# Mutating a nanobody against a LytTR-type domain

The target is an HTH LytTR-type domain-containing protein from an unclassified Flavihumibacter.

Target sequence: MDTALVLLCIQRRLHKINVQEILFLKASGRYCTLHTDSKKIKMLLNLGKLSQQLPARHFSRVHRGYLVAWEKIKQITSKWILIGNEKIPLTRGGRKILFQLLSC

Starting nanobody, numbered sequentially: QVQLVESGGGLVQAGGSLRLSCVVSGSIFRPYTMGWYRQAPGKQRELVAAIQDGGATSYVDSVKGRFTISKDNAKKTVYLQMNSLKPEDTADYFCNLDFDDDDDTEVWGQGTQVTVSS

Modelled complex:
Amino acid sequence: MDTALVLLCIQRRLHKINVQEILFLKASGRYCTLHTDSKKIKMLLNLGKLSQQLPARHFSRVHRGYLVAWEKIKQITSKWILIGNEKIPLTRGGRKILFQLLSC
Amino acid sequence: QVQLVESGGGLVQAGGSLRLSCVVSGSIFRPYTMGWYRQAPGKQRELVAAIQDGGATSYVDSVKGRFTISKDNAKKTVYLQMNSLKPEDTADYFCNLDFDDDDDTEVWGQGTQVTVSS
Repeated sequence: MDTALVLLCIQRRLHKINVQEILFLKASGRYCTLHTDSKKIKMLLNLGKLSQQLPARHFSRVHRGYLVAWEKIKQITSKWILIGNEKIPLTRGGRKILFQLLSC
Repeated sequence: QVQLVESGGGLVQAGGSLRLSCVVSGSIFRPYTMGWYRQAPGKQRELVAAIQDGGATSYVDSVKGRFTISKDNAKKTVYLQMNSLKPEDTADYFCNLDFDDDDDTEVWGQGTQVTVSS
């Protein structure tokens, strides 16, 4: 059972976010947007630092600008993944990490 | 310029263990994914295990539970701990690096031979 909550400091306020609700994080300039089933949270923090605060067993970087919850992927091809309502590009590095999903 | 140098291969009896090392030289300012590949004589090179700079890992089914990929950022080194070795693990083992921002650039090491005798 994984009920881990992540405390994120966003604009000097603490947010408790259930890891199981997170779909993906998207880099956008200096900001990173955390996408859940119900909302988006914009944070002044880069994706690399955020990936270090999230449990690595649940999240994989599939492109330099996207960190995804692999248990939330709806569809995967060699070129992209579908998660929530987004098609996200999948790089060679991402394919190495997610290759078992590709072989099913 | 990034270069990869493997070490730690050798001859070992079935059931034994080896630890492979891949030392990364040069500066990396881009997100990347590293992997270990192996190639047995007459076979295609295959992915064995991979690790991202953020720590996510993957393994091919035939090595799950026996092999562990890890990294030491201070030493710029990626390891492959290989336990419960079988003769079918005999191969040249290669370290590889992909940058996560393009598919046109990858870096390979020269390889290190692992031989598992029965």

All structures and binding outcomes here are computed, and none has been tested experimentally.

## Round 1: D100L

Problem: The binder's Asp100, in CDR3, lies against target Arg61. Which is predicted to bind more tightly, D100L or the starting design?

Solution: The D100L variant, which becomes the incumbent. Leucine keeps the Arg61 contact, reaches target Gly93 and forms a backbone hydrogen bond to target Thr91. Binder Thr33 also gains a hydrogen bond to the Gly93 backbone. A nonpolar side chain probably suits the hydrocarbon stem of Arg61 better.

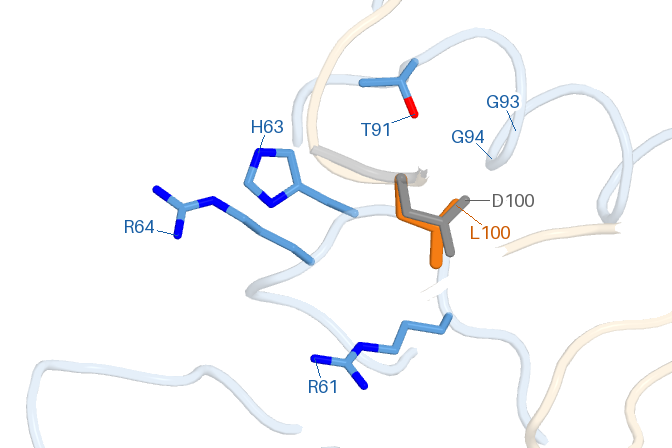
D100L near target Arg61, Thr91 and Gly93, with the old side chain gray, the new one orange and target residues blue. These views use one predicted model apiece and draw its polar contacts as dashes; the description keeps to bonds found in a majority of the models.

## Round 2: P31V/Q52D

Problem: Binder Pro31 (CDR1) touches target Arg61 and Arg64. Binder Gln52 (CDR2) contacts target Arg61 and Ile97 and hydrogen-bonds to the Arg61 backbone. Does P31V/Q52D improve predicted binding?

Solution: Yes, and both mutations carry forward. Val31 touches only Arg61, while Asp52 preserves glutamine's contacts. Binder Thr33 adds a backbone hydrogen bond to target Lys96. Extra negative charge may suit this basic surface, but neither mutation can be credited alone.

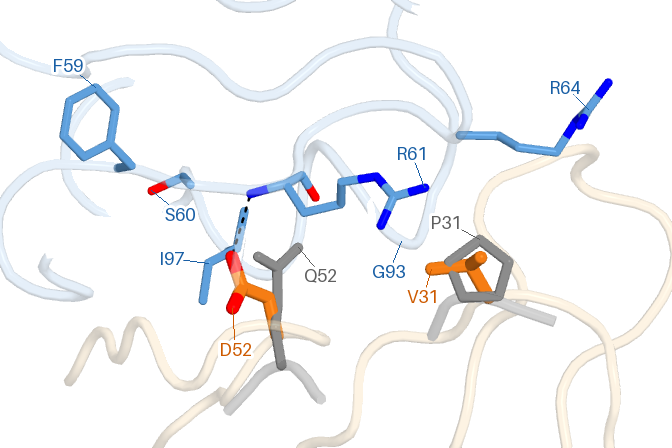
P31V/Q52D near target Arg61, Arg64 and Ile97.

## Round 3: G54D/D98E

Problem: Binder Gly54 (CDR2) grazes target Ser51 and Ala56. Binder Asp98 (CDR3) forms salt bridges with target Arg92 and Lys96. Is G54D/D98E worth pursuing for binding?

Solution: No, it is predicted to bind far worse. The variant cannot be placed reliably on the target. Glutamate's extra length could upset the salt bridges, or losing glycine could strain CDR2.

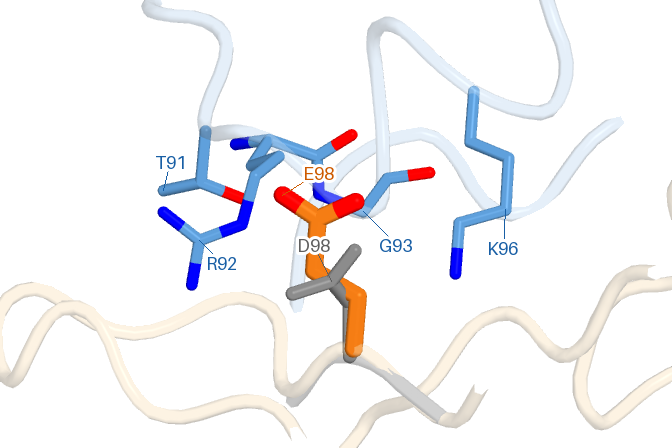
G54D/D98E laid onto the incumbent's pose, showing D98E near target Arg92 and Lys96.

## Round 4: M34Q/D53S

Problem: Binder Met34 (CDR1) hardly reaches target Lys96, while binder Asp53 (CDR2) forms a salt bridge with target Arg61. Is M34Q/D53S predicted to strengthen or weaken binding?

Solution: To weaken it greatly. Gln34 makes no consistent target contact, Ser53 gives up the salt bridge, and binder Leu100 loses its hydrogen bond to target Thr91. This round cannot separate the two mutations.

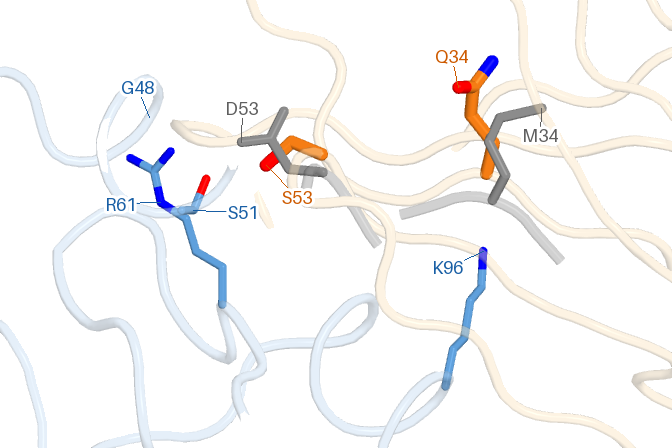
M34Q/D53S near target Arg61 and Lys96.

## Round 5: G54T

Problem: Binder Gly54 sits at the interface's edge, near target Ser51 and Ala56. Say what G54T does to the modelled interaction.

Solution: It loosens it. Threonine also brushes target Phe59, Arg61 and Leu67, but binder Asp52 stops packing against Arg61. The loop may need glycine's backbone freedom.

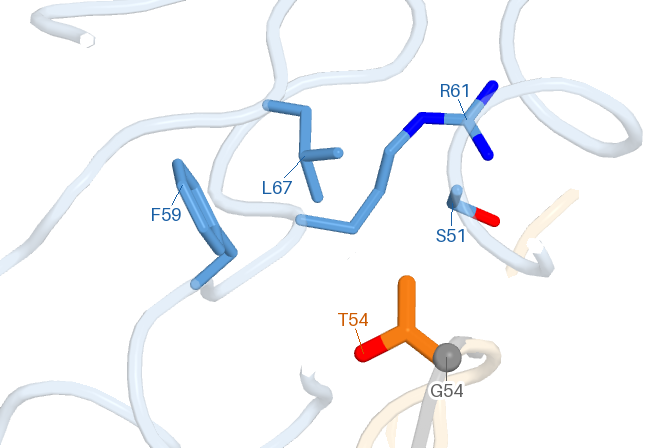
G54T near target Ser51, Phe59, Arg61 and Leu67.

## Round 6: A56W/D101V

Problem: Binder Ala56 (CDR2) skims target Ala56, Phe59, Ser60 and Ile97, and binder Asp101 (CDR3) rests on target Arg64. Would A56W/D101V make predicted binding worse or better?

Solution: Much worse. Trp56 spreads over target residues including Phe59, Trp70 and Ile97, and Val101 still touches Arg64. However, binder Thr33 and Leu100 lose their hydrogen bonds to target Gly93 and Thr91. The bulky ring may displace the binder, though the lost charge could also matter.

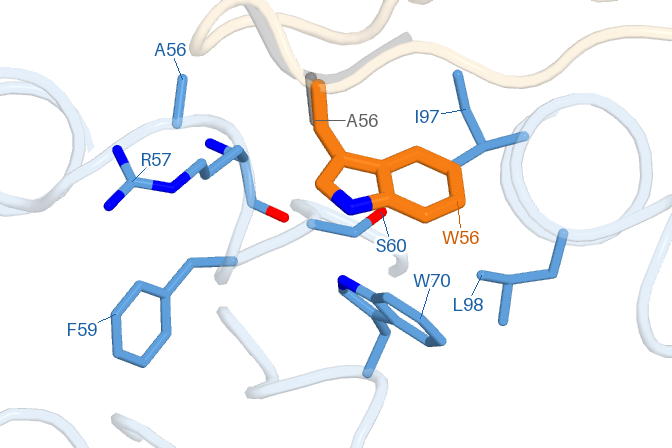
A56W beside target Arg57, Phe59, Trp70 and Ile97.

## Round 7: F99Y

Problem: Binder Phe99 (CDR3) makes only glancing contact with target Thr91 and Gly93. Which is predicted to bind more tightly, F99Y or the incumbent?

Solution: Neither; they look equivalent, so the incumbent stays. Tyrosine is just as peripheral, and its hydroxyl apparently finds no target partner.

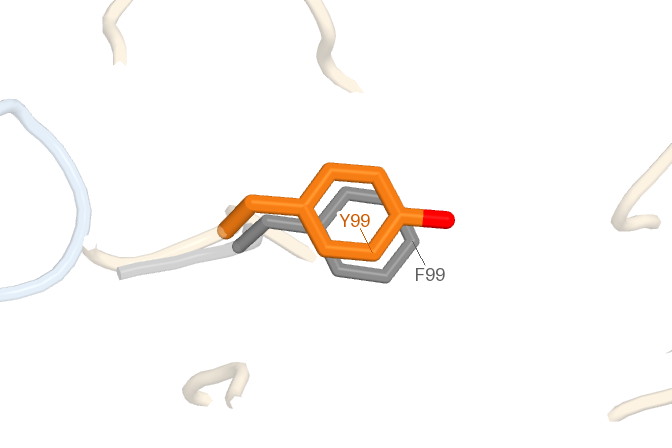
F99Y, with no target residue close enough to draw.

## Round 8: D53S

Problem: Binder Asp53 pairs its charge with target Arg61. Does D53S alone improve predicted binding?

Solution: No, it is about the same, and Asp53 stays. Serine only grazes Arg61, so this salt bridge seems dispensable. That points to M34Q, alone or in combination, as the cause of the drop in round 4.

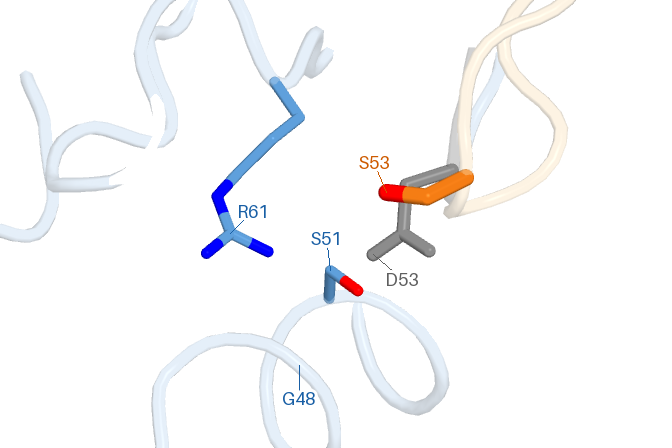
D53S near target Ser51 and Arg61.

## Round 9: D98T

Problem: Binder Asp98 lies against target Gly93 and bridges target Arg92 and Lys96. Is D98T worth pursuing for binding?

Solution: No, predicted binding is far worse, with no dependable pose. Neutral threonine cannot form salt bridges. Together with round 3, this suggests that aspartate's charge matters, and possibly its length too.

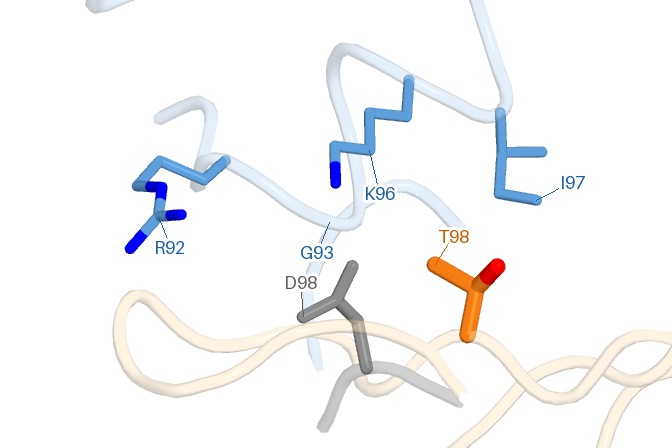
D98T near target Arg92, Gly93 and Lys96.

## Round 10: L97W

Problem: Binder Leu97 (CDR3) scarcely contacts target Lys96. Is L97W predicted to strengthen or weaken binding?

Solution: To weaken it sharply. Tryptophan stays just as marginal to Lys96, and the contacts do not explain the loss. Its bulk might disturb the base of CDR3, next to binder Asp98.

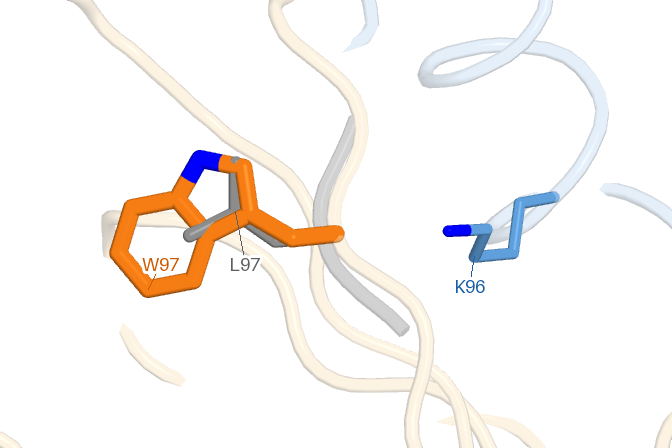
L97W near target Lys96.

## Round 11: S58F/L100M

Problem: Binder Ser58 (CDR2) hydrogen-bonds to the backbone of target Ile97 and touches target Phe99. Binder Leu100 nestles against target Arg61, His63, Arg64 and Gly93. Say what S58F/L100M does to the modelled interaction.

Solution: It loosens it greatly. Phe58 touches Ile97 without the hydrogen bond. Met100 trades target Arg61 for Val62 and loses the backbone bond to target Thr91. Either change in shape could spoil the fit.

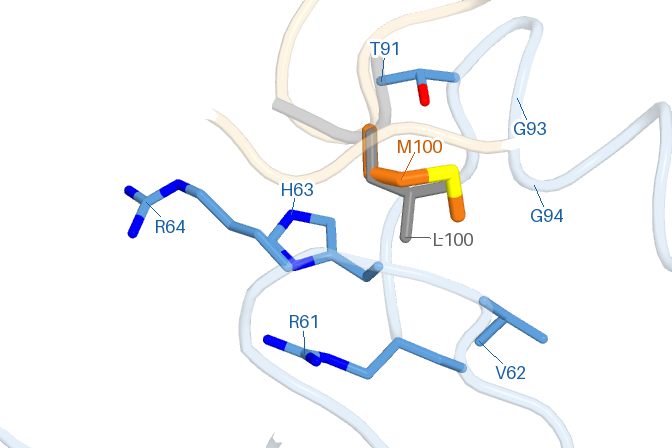
L100M among target Arg61, Val62, His63 and Arg64.

## Round 12: D101S/D102E

Problem: In CDR3, binder Asp101 contacts target Arg64, and binder Asp102 brushes target Thr91. Would D101S/D102E make predicted binding worse or better?

Solution: Far worse, and no convincing pose emerges. As in round 6, an acid disappears beside Arg64, which may be costly, but neither round changes Asp101 alone.

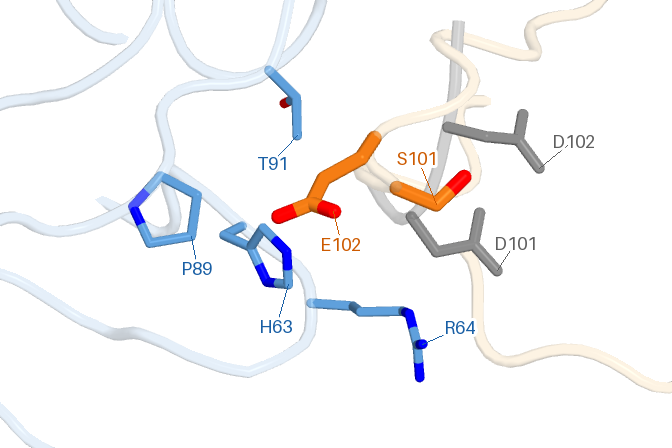
D101S/D102E near target Arg64 and Thr91.

## Round 13: M34D/A56G

Problem: Binder Met34 lies just within reach of target Lys96, and binder Ala56 lightly touches target Phe59, Ile97 and their neighbours. Which is predicted to bind more tightly, M34D/A56G or the incumbent?

Solution: The M34D/A56G variant, which becomes the incumbent. Both new residues remain marginal to the interface, while binder Thr105 gains a backbone hydrogen bond to target Arg92. Glycine may relax CDR2, or aspartate may favor the basic target in a way glutamine could not. The contacts do not settle which.

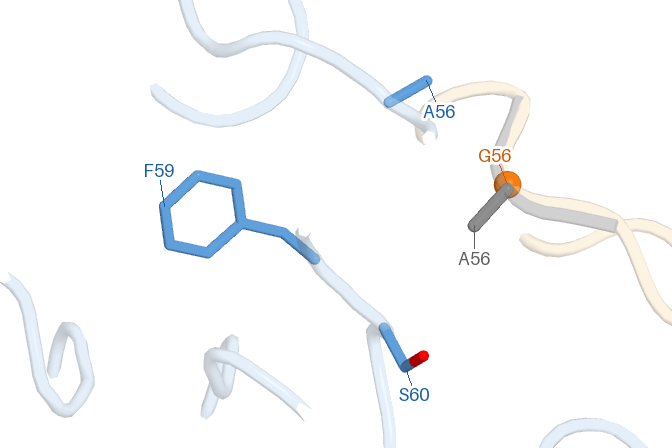
A56G near target Ala56, Phe59 and Ser60.

## Round 14: S58R

Problem: Binder Ser58 now rests against target Ile97. Does S58R improve predicted binding?

Solution: No, it worsens it. Arginine hydrogen-bonds to target Ser60 and meets target Trp70, but leaves Ile97. Binder Ala50 also loses Ile97, and binder Thr33 loses its bond to target Gly93. As phenylalanine may have done, a large side chain here seems to shift the interface.

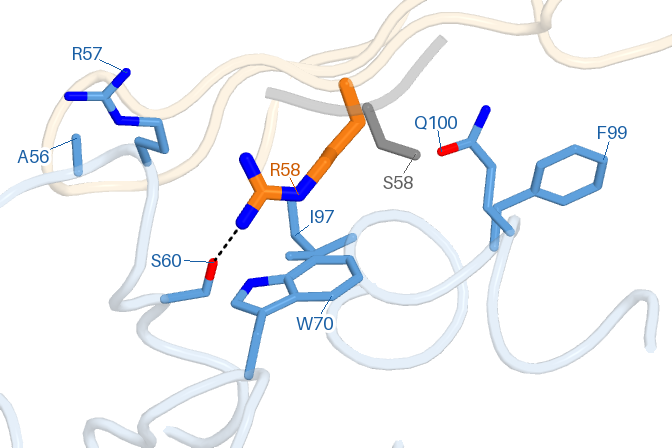
S58R near target Ser60, Trp70 and Ile97.

## Round 15: D102H

Problem: Binder Asp102 has only slight contact with target Thr91. Is D102H worth pursuing for binding?

Solution: Not for binding, which is predicted to be essentially unchanged, so the incumbent stays. Histidine likewise only grazes Thr91, suggesting that this position needs no acid.

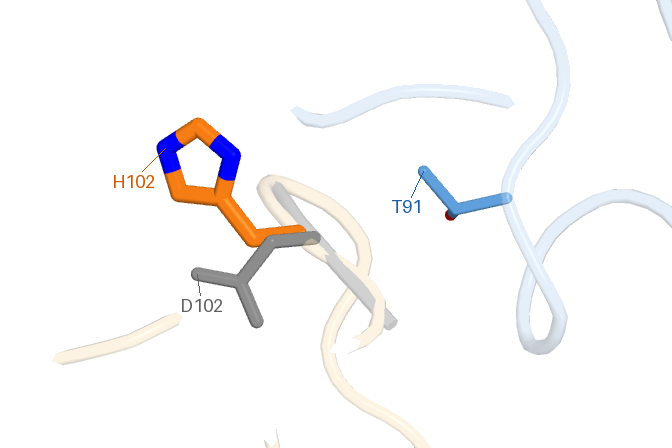
D102H near target Thr91.

## Round 16: T105E

Problem: Binder Thr105 (CDR3) hydrogen-bonds through its backbone to target Arg92. Is T105E predicted to strengthen or weaken binding?

Solution: Neither, and the incumbent stays. Glutamate keeps that bond but adds no salt bridge, while binder Leu100 loses its bond to target Thr91. A backbone contact plausibly tolerates different side chains.

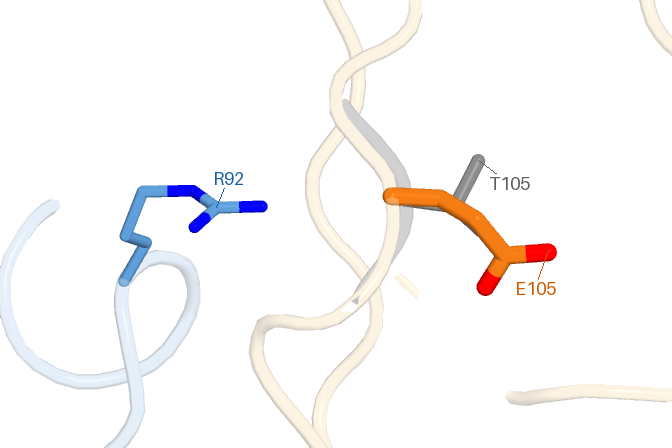
T105E near target Arg92.

## The final design

The best design is the round 13 incumbent, P31V/M34D/Q52D/A56G/D100L. It is predicted to bind far better than the starting nanobody, with moderate confidence in the modelled interface.

Final sequence: QVQLVESGGGLVQAGGSLRLSCVVSGSIFRVYTDGWYRQAPGKQRELVAAIDDGGGTSYVDSVKGRFTISKDNAKKTVYLQMNSLKPEDTADYFCNLDFLDDDDTEVWGQGTQVTVSS

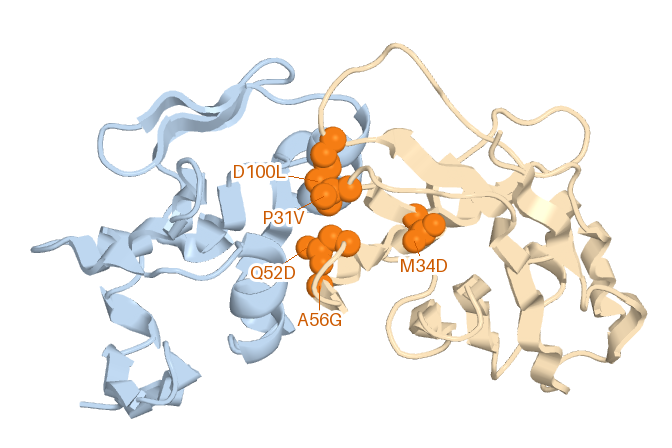
The whole final complex, with the target pale blue, the binder pale orange and the mutated side chains as orange spheres.

## What this target wants

The predictions favor acidic side chains facing the basic helix that carries target Arg92, Arg95 and Lys96. Binder Asp98, bridging Arg92 and Lys96, is the clearest requirement, and binder Asp103 pairs with Arg95. Binder Thr33 and Asn96 supply hydrogen bonds to this helix, while framework Tyr37, Leu47 and Val60 cover target Lys96 and Phe99, although these supporting positions are untested.

Around target Arg61 and Arg64, the models favor leucine at binder position 100. They also support keeping binder Val31, Asp52 and Asp101, as well as Asp34 further along CDR1, though the evidence for each comes only from paired mutations.

In CDR2, the favored residues are small: glycine at binder positions 54 and 56 and serine at 58. Binder positions 53, 99, 102 and 105 tolerate the substitutions tried, without gain. The predictions argue against replacing binder Asp98, enlarging binder Leu97, or adding bulk to CDR2 for new contacts at the expense of the hydrogen bonds to target Thr91 and Gly93.